Design review of a nanobody against an antibiotic biosynthesis monooxygenase domain

A surface rich in glycine and alanine gives a binder few side chains to grip, leaving mostly backbone groups and small nonpolar patches. That is the problem at this site, formed by helices, loops and strands of an antibiotic biosynthesis monooxygenase domain-containing protein from Actinomycetes. The binder is a 118-residue nanobody. All structures and outcomes here are computed predictions, plausible but untested by experiment.

Target sequence: MSAVIVVATISPQPGKEDEVRAAILTAIDKVHQEPGCELYALHQSATGNEFVMIEKWETADALKVHGGAPALTELGGAIGGLLAGPLDVKTFTAVPAGDADKGAL

Starting nanobody: EVQLVESGGGLVQPGGSLRLSCTASGMIDNILLMGWYRQAPGNQRELAATIKSDGKTNYADSVKGRFTISRDKNTVYLQMNSLKPEDTAVYYCHLRRIREDLAIMLYWGQGTQVTVSS

Modelled complex:
């Protein structure tokens, strides 16, 4: 049973970056309360025009439950129509190395 | 990679009915749910109705008893009865699926206008 790491790239339409960020920030508190959510952390690109959500889910089942959860329903509504294209979503498992705190999420 | 094609919107008087449909094509395996959101001018998109792959439905309180969602394979329908002016919105077909690598993917249609006006 491995934790699942998710990297989701969110690309707002030009000029919608602040609105997308605000919607995501509103959703984060609810996602953090979901069972098995170990990390759900928003990052903004250095150029400001793109976001990356870096996530850790305790199990594949926790991630599946997240897929149908109210927070994603609300977030989907809030940012639907504000993105330049579909989300780019990739999944990973950790390759732990070195210091336990530094070498894995 | 998934395309959603909506139809059935239009102009209707209060108390009238409309039936929306949406057909999904492309990479549509492992559908978690299909449904409809709606967006009135100046508002965020909000859930109207969803139907999960196991047949369970979920409705916004504002439409319960008046709207009925159903699904036949890759087509989702929304029967809208007793329409009110506050139902005026663009209605968006929505689909969520899970990829083999566990990624949760969200898809939207282009939207169909529903206008309820006397």
């Amino acid at each position: 049973m491995s934790a699942v790491i998710v990297v989701a790239t969110i690309s707002p339409q030009p000029g919608k970056e602040d609105e997308v960020r605000a919607a995501i920030l509103t959703a984060i508190d609810k996602v953090h309360q979901e069972p098995g959510c170990e990390l759900y952390a928003l990052h903004q690109s250095a150029t400001g025009n793109e976001f990356v959500m870096i996530e850790k889910w305790e199990t594949a089942d926790a991630l599946k439950v997240h897929g149908g959860a109210p927070a994603l329903t609300e977030l989907g509504g809030a940012i639907g129509g504000l993105l330049a294209g579909p989300l780019d979503v990739k999944t990973f498992t950790a390759v732990p190395a070195g210091d336990a705190d530094k070498g894995a999420l | 990679e998934v395309q959603l094609v909506e139809s059935g919107g239009g102009l209707v008087q209060p108390g009238g009915s409309l039936r929306l449909s949406c057909t999904a094509s492309g990479m549509i395996d492992n559908i978690l749910l299909m449904g409809w959101y709606r967006q009135a001018p100046g508002n965020q998109r909000e859930l109207a109705a969803t139907i999960k792959s196991d047949g369970k439905t979920n409705y916004a309180d504002s439409v319960k008893g008046r709207f009925t969602i159903s699904r036949d394979k890759n087509t989702v329908y929304l029967q809208m009865n007793s329409l009110k002016p506050e139902d005026t919105a663009v209605y968006y077909c929505h689909l969520r699926r899970i990829r083999e690598d566990l990624a949760i993917m969200l898809y939207w249609g282009q939207g169909t206008q529903v206008t309820v006006s006397s």

Numbering is sequential along each chain and follows no antibody scheme.

Round 1 tries D101V in the binder's CDR3, where the aspartate's backbone hydrogen-bonds to target T91. The variant is predicted to bind far worse than the start. No reliable binding arrangement emerges, so contacts cannot explain the loss.

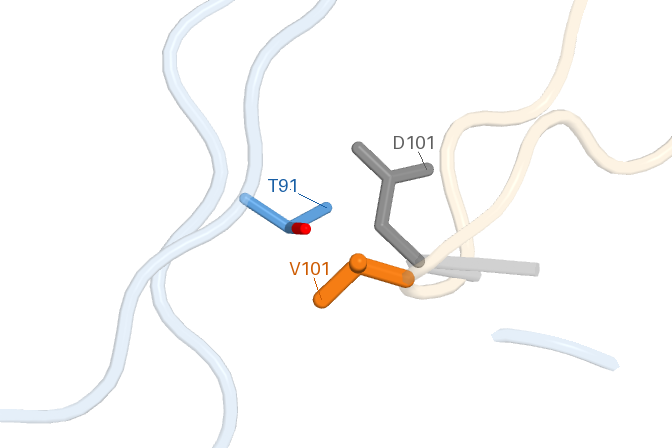
D101V beside target T91, with the old side chain gray, the new one orange and target residues blue. Each close-up shows one of several predicted models, with close polar atoms joined by dashes; the text goes by what most predictions agree on, which may be fewer bonds.

Round 2 makes R96W in CDR3. The arginine hydrogen-bonds to the backbone of target G67 and to target T73, which it also rests against. Predicted binding moves sharply downward. The model cannot place this variant with confidence, perhaps because a rigid indole cannot reproduce arginine's polar links.

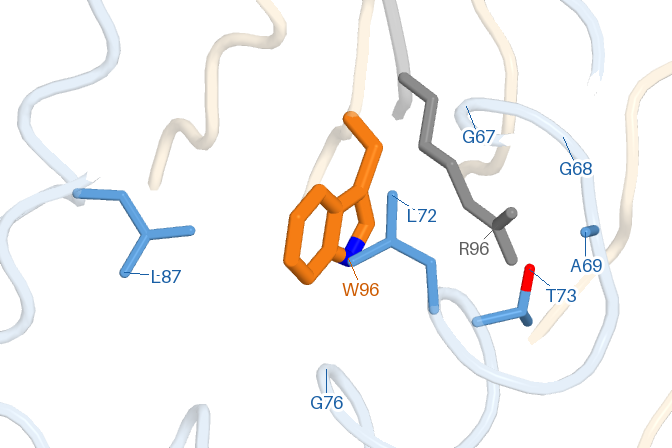
R96W with target residues including G67, L72 and T73.

Round 3 combines I98V and D101A in CDR3, where I98 lies against target K64 and D101 bonds through its backbone to target T91. The modelled interface is much less stable. There is no dependable structure to inspect, and the two effects cannot be separated.

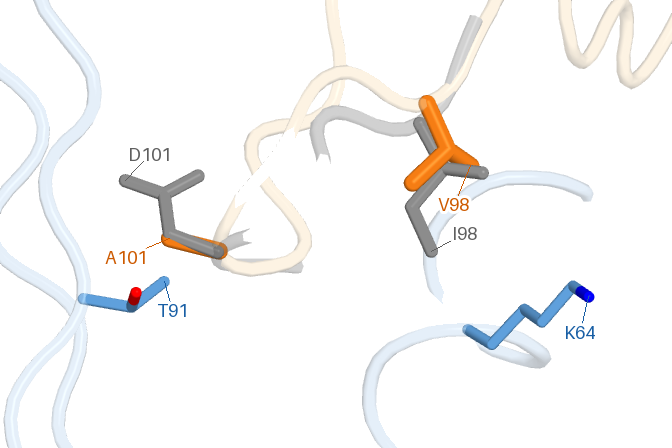
I98V and D101A with target K64 and T91.

Round 4 tests I104Q, replacing a CDR3 isoleucine that sits on target G67. Its predicted effect is to reduce binding greatly. The variant's position on the target is uncertain, but a polar amide may be a poor cover for the flat surface at a glycine.

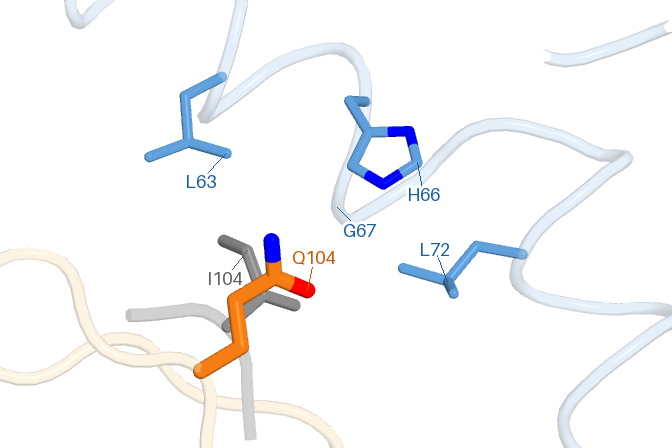
I104Q with target L63, H66, G67 and L72.

Round 5 introduces L106F at a CDR3 leucine that touches target L72. This seems to leave predicted affinity higher, and the variant becomes the running best. The phenylalanine meets the same residue, so its broader ring probably fills that nonpolar patch more fully.

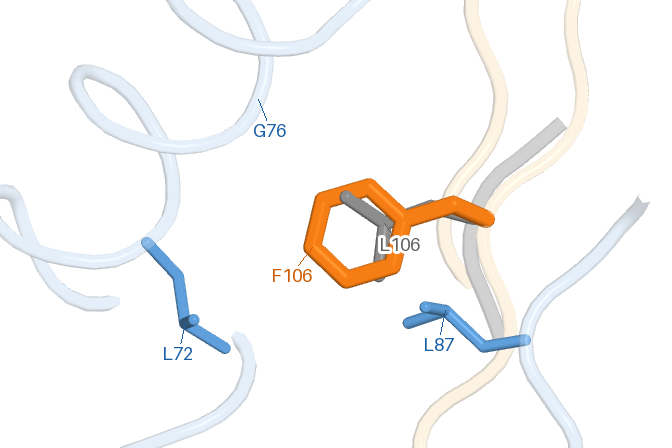
L106F with target L72, G76 and L87.

Round 6 adds D101A and A103D to that design. Binder D101 has its backbone bond to target T91, and A103 touches target V89. According to the prediction, the pair makes the binder far worse at holding the target. Both contacts persist, but the binder shifts, losing hydrogen bonds from its R45 and R99 to the backbone of target G77 and V89, respectively. A carboxylate against valine may be costly, though neither substitution is isolated here.

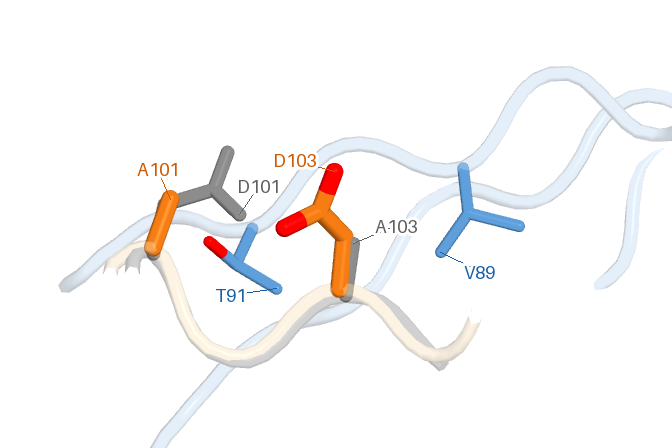
D101A and A103D with target V89 and T91.

Round 7 tries R96L, replacing the arginine that bonds to target G67 and T73. The variant is expected to bind far worse than the running best. Leucine only grazes target G67 and L72. Binder F106 gains contacts and R45 trades one hydrogen bond for another, while framework Q44 and L47 lose their contacts with target A78 and T73. Nonpolar packing apparently cannot repay the arginine's missing bonds.

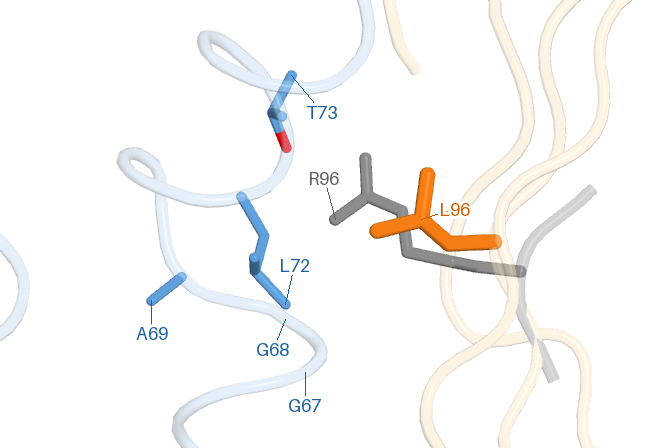
R96L with target G67, G68, A69, L72 and T73.

Round 8 makes L32N in CDR1, where leucine leans on target K64 and G67. The computed direction for binding is steeply downward. Asparagine merely brushes those residues and target G68, and binder L102 loses contact with target V4. The smaller, polar side chain probably gives up useful nonpolar cover without earning a hydrogen bond.

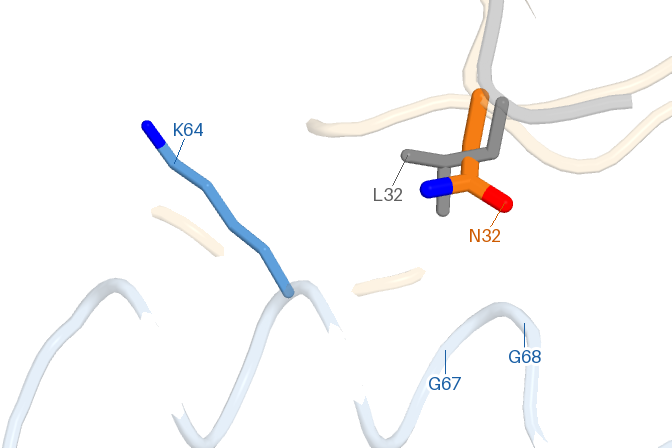
L32N with target K64, G67 and G68.

Round 9 tests I98M at the isoleucine beside target K64. The modelled interface is more stable, and I98M joins L106F in the running best. Methionine reaches target L63 as well as K64, while binder I104 gains contact with target L63 and binder Y37 with target T73. A longer, unbranched chain likely follows the helix surface more closely.

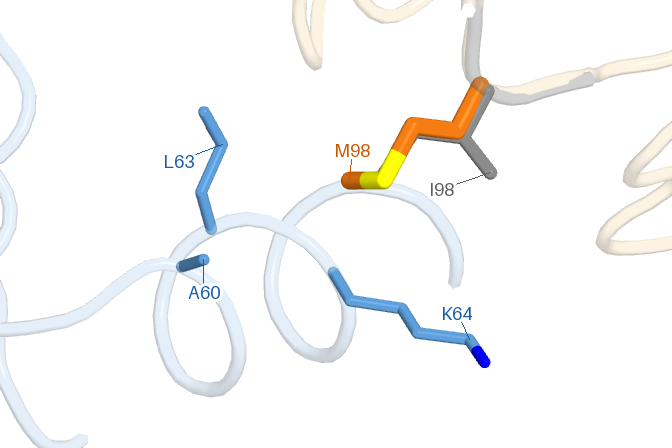
I98M with target A60, L63 and K64.

Round 10 introduces R96N, where the arginine bonds to target G67 and T73 and lies against L72 and T73. What this does in the model is reduce binding. Asparagine keeps the bond to the target G67 backbone but loses the other contacts, and binder L47 parts from target T73. The amide seems able to do one of arginine's jobs but too short to span the site.

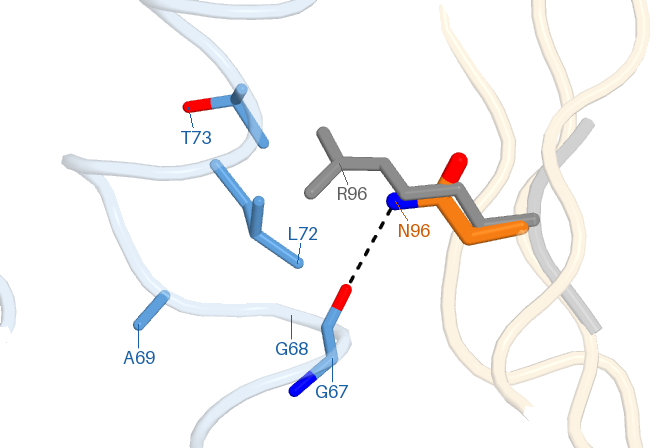
R96N with target G67, G68, A69, L72 and T73.

Round 11 pairs L33V in CDR1 with K52L in CDR2, both at residues that only skim target G68. Predicted affinity comes out higher, and both substitutions enter the running best. V33 now sits against that glycine, while L52 stays marginal. Binder F106 gains target L87, although binder R45 loses its backbone bond to target G77. Closer packing on the glycine could explain the gain, but neither substitution can be credited alone.

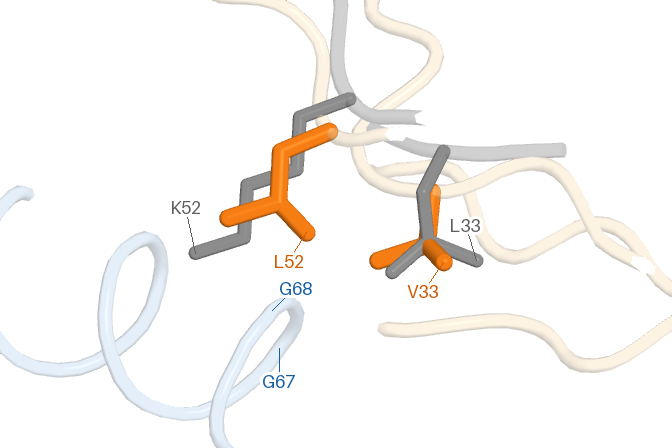
L33V and K52L with target G67 and G68.

Round 12 tries T50P at a CDR2 threonine in glancing contact with target T73. The prediction makes this binder worse at holding the target. Proline has no lasting contact, and binder Y37 loses its packing against target T73, though binder R45 regains its backbone bond. Proline lacks a backbone NH and restricts the chain, so the cost may lie in the nanobody's own shape.

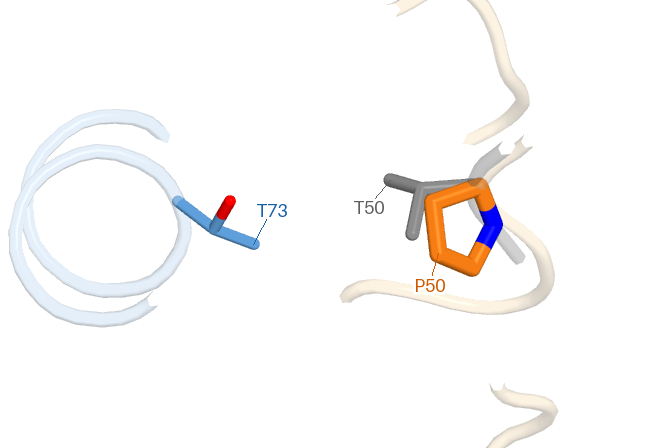
T50P with target T73.

Round 13 makes M98W, replacing the methionine that spans target L63 and K64. This variant binds worse in the model. Tryptophan keeps only target K64, and binder L32 loses its own contact with that lysine. The bulky ring may crowd its neighbour while missing the surface that a flexible chain reaches.

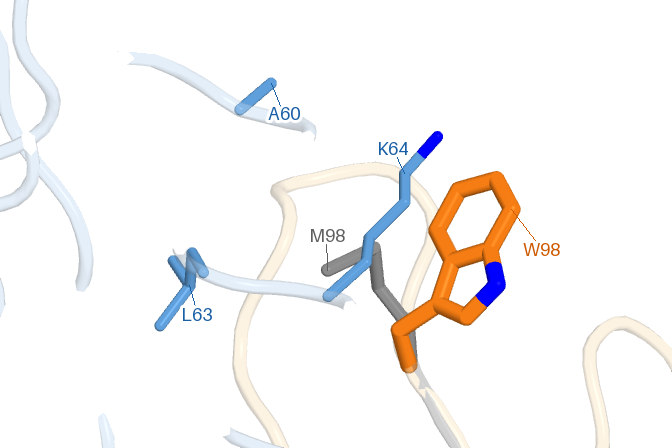
M98W with target A60, L63 and K64.

Round 14 tests D101Q at the residue whose backbone bonds to target T91. Predicted binding falls a long way. The backbone bond survives, binder I104 and W108 gain target H66 and G80, and binder V33 loses target G68. These changes do not explain so large a drop. The aspartate's charge or short reach may help shape CDR3, which would fit the earlier substitutions here.

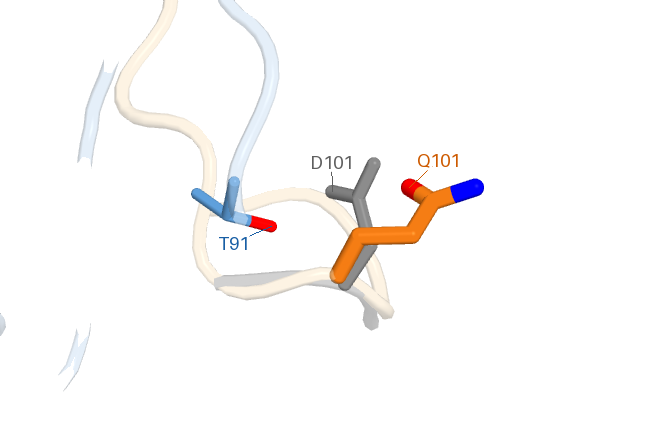
D101Q with target T91.

Round 15 introduces R96G at the arginine that bonds to target G67 and T73 and touches L72. The resulting interface is computed to be far less stable. Glycine makes no sustained contact, and binder L32, V33 and F106 lose target G67, G68 and L87, respectively. This suggests that the arginine also helps seat the surrounding residues.

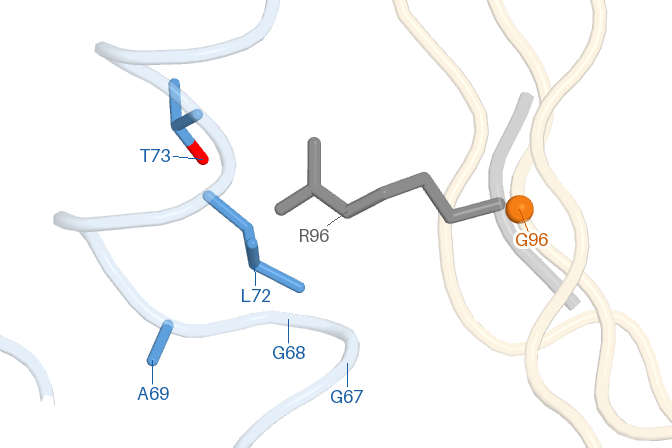
R96G with target G67, G68, A69, L72 and T73.

Round 16 tries R96Y at the same arginine, between target G67, L72 and T73. Its expected effect is to weaken binding severely. No trustworthy arrangement of the complex results. As with tryptophan, an aromatic ring with one polar group probably cannot match the reach and multiple hydrogen-bond donors of arginine.

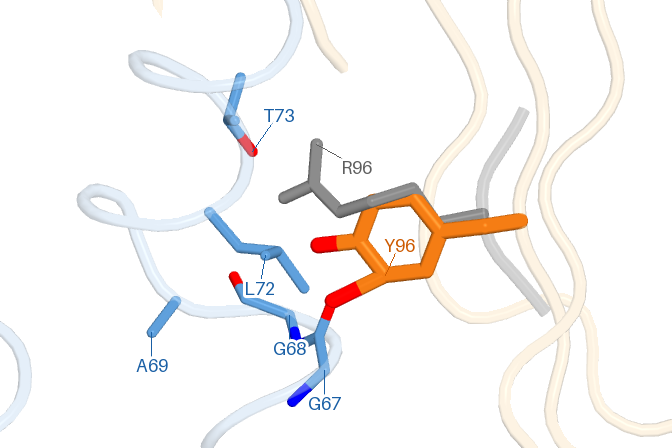
R96Y with target G67, G68, A69, L72 and T73.

Round 17 makes M105A in CDR3, where methionine rests on target V89. It would seem to leave predicted affinity about where it was, and the running best is unchanged. Alanine has no consistent contact with the target, which suggests that the methionine's packing contributes little.

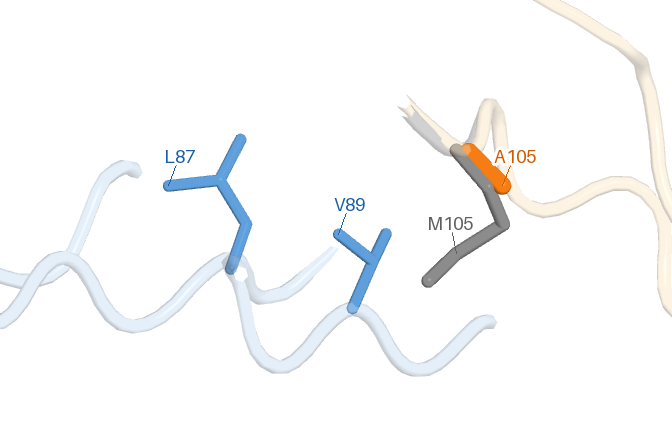
M105A with target L87 and V89.

Round 18 tests M105I at that same methionine on target V89. By the prediction, the binder is hardly better or worse at holding the target, so M105 stays. Isoleucine makes only faint contact with the valine, again implying that little depends on this side chain.

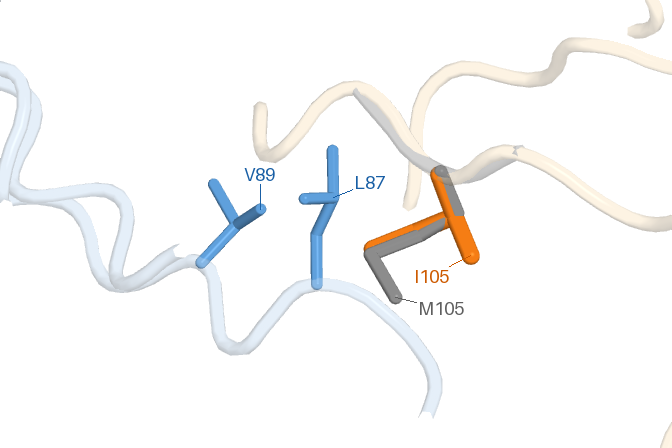
M105I with target L87 and V89.

The best design overall comes from round 11 and carries L33V, K52L, I98M and L106F. It is predicted to bind far better than the start, with a confidently modelled interface.

Final nanobody: EVQLVESGGGLVQPGGSLRLSCTASGMIDNILVMGWYRQAPGNQRELAATILSDGKTNYADSVKGRFTISRDKNTVYLQMNSLKPEDTAVYYCHLRRMREDLAIMFYWGQGTQVTVSS

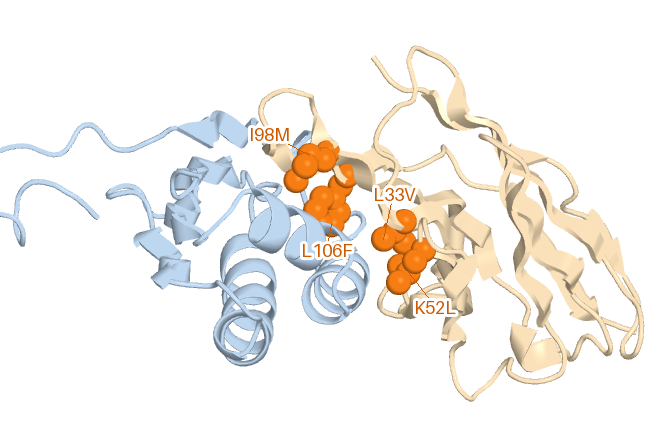
The whole final complex, with the target pale blue, the binder pale orange and side chains that differ from the start as orange spheres.

The predictions favor a binder that hydrogen-bonds to this target's backbone and surrounds those bonds with close nonpolar packing. Binder R96 is central, bridging target G67 and T73, and none of the shorter, aliphatic or aromatic replacements tried matches it. Binder R99 and D101 bond to the target strand at V89 and T91, and aspartate is preferred at 101 even though its contact runs through the backbone. Framework Y37, Q44, R45, L47 and W108 cover the target from T73 to G80, and their preferences remain untested.

For packing, the model favors leucine at binder position 32 and isoleucine at 104 over target G67, flexible methionine at 98 against target L63 and K64, and phenylalanine at 106 against target L72 and L87. Binder V33 and L52 are favored as a pair near target G68, while position 105 tolerates alanine or isoleucine. The predictions argue against polar amides at binder positions 32 and 104, tryptophan at 98, proline at 50 and, less certainly, a negative charge at 103.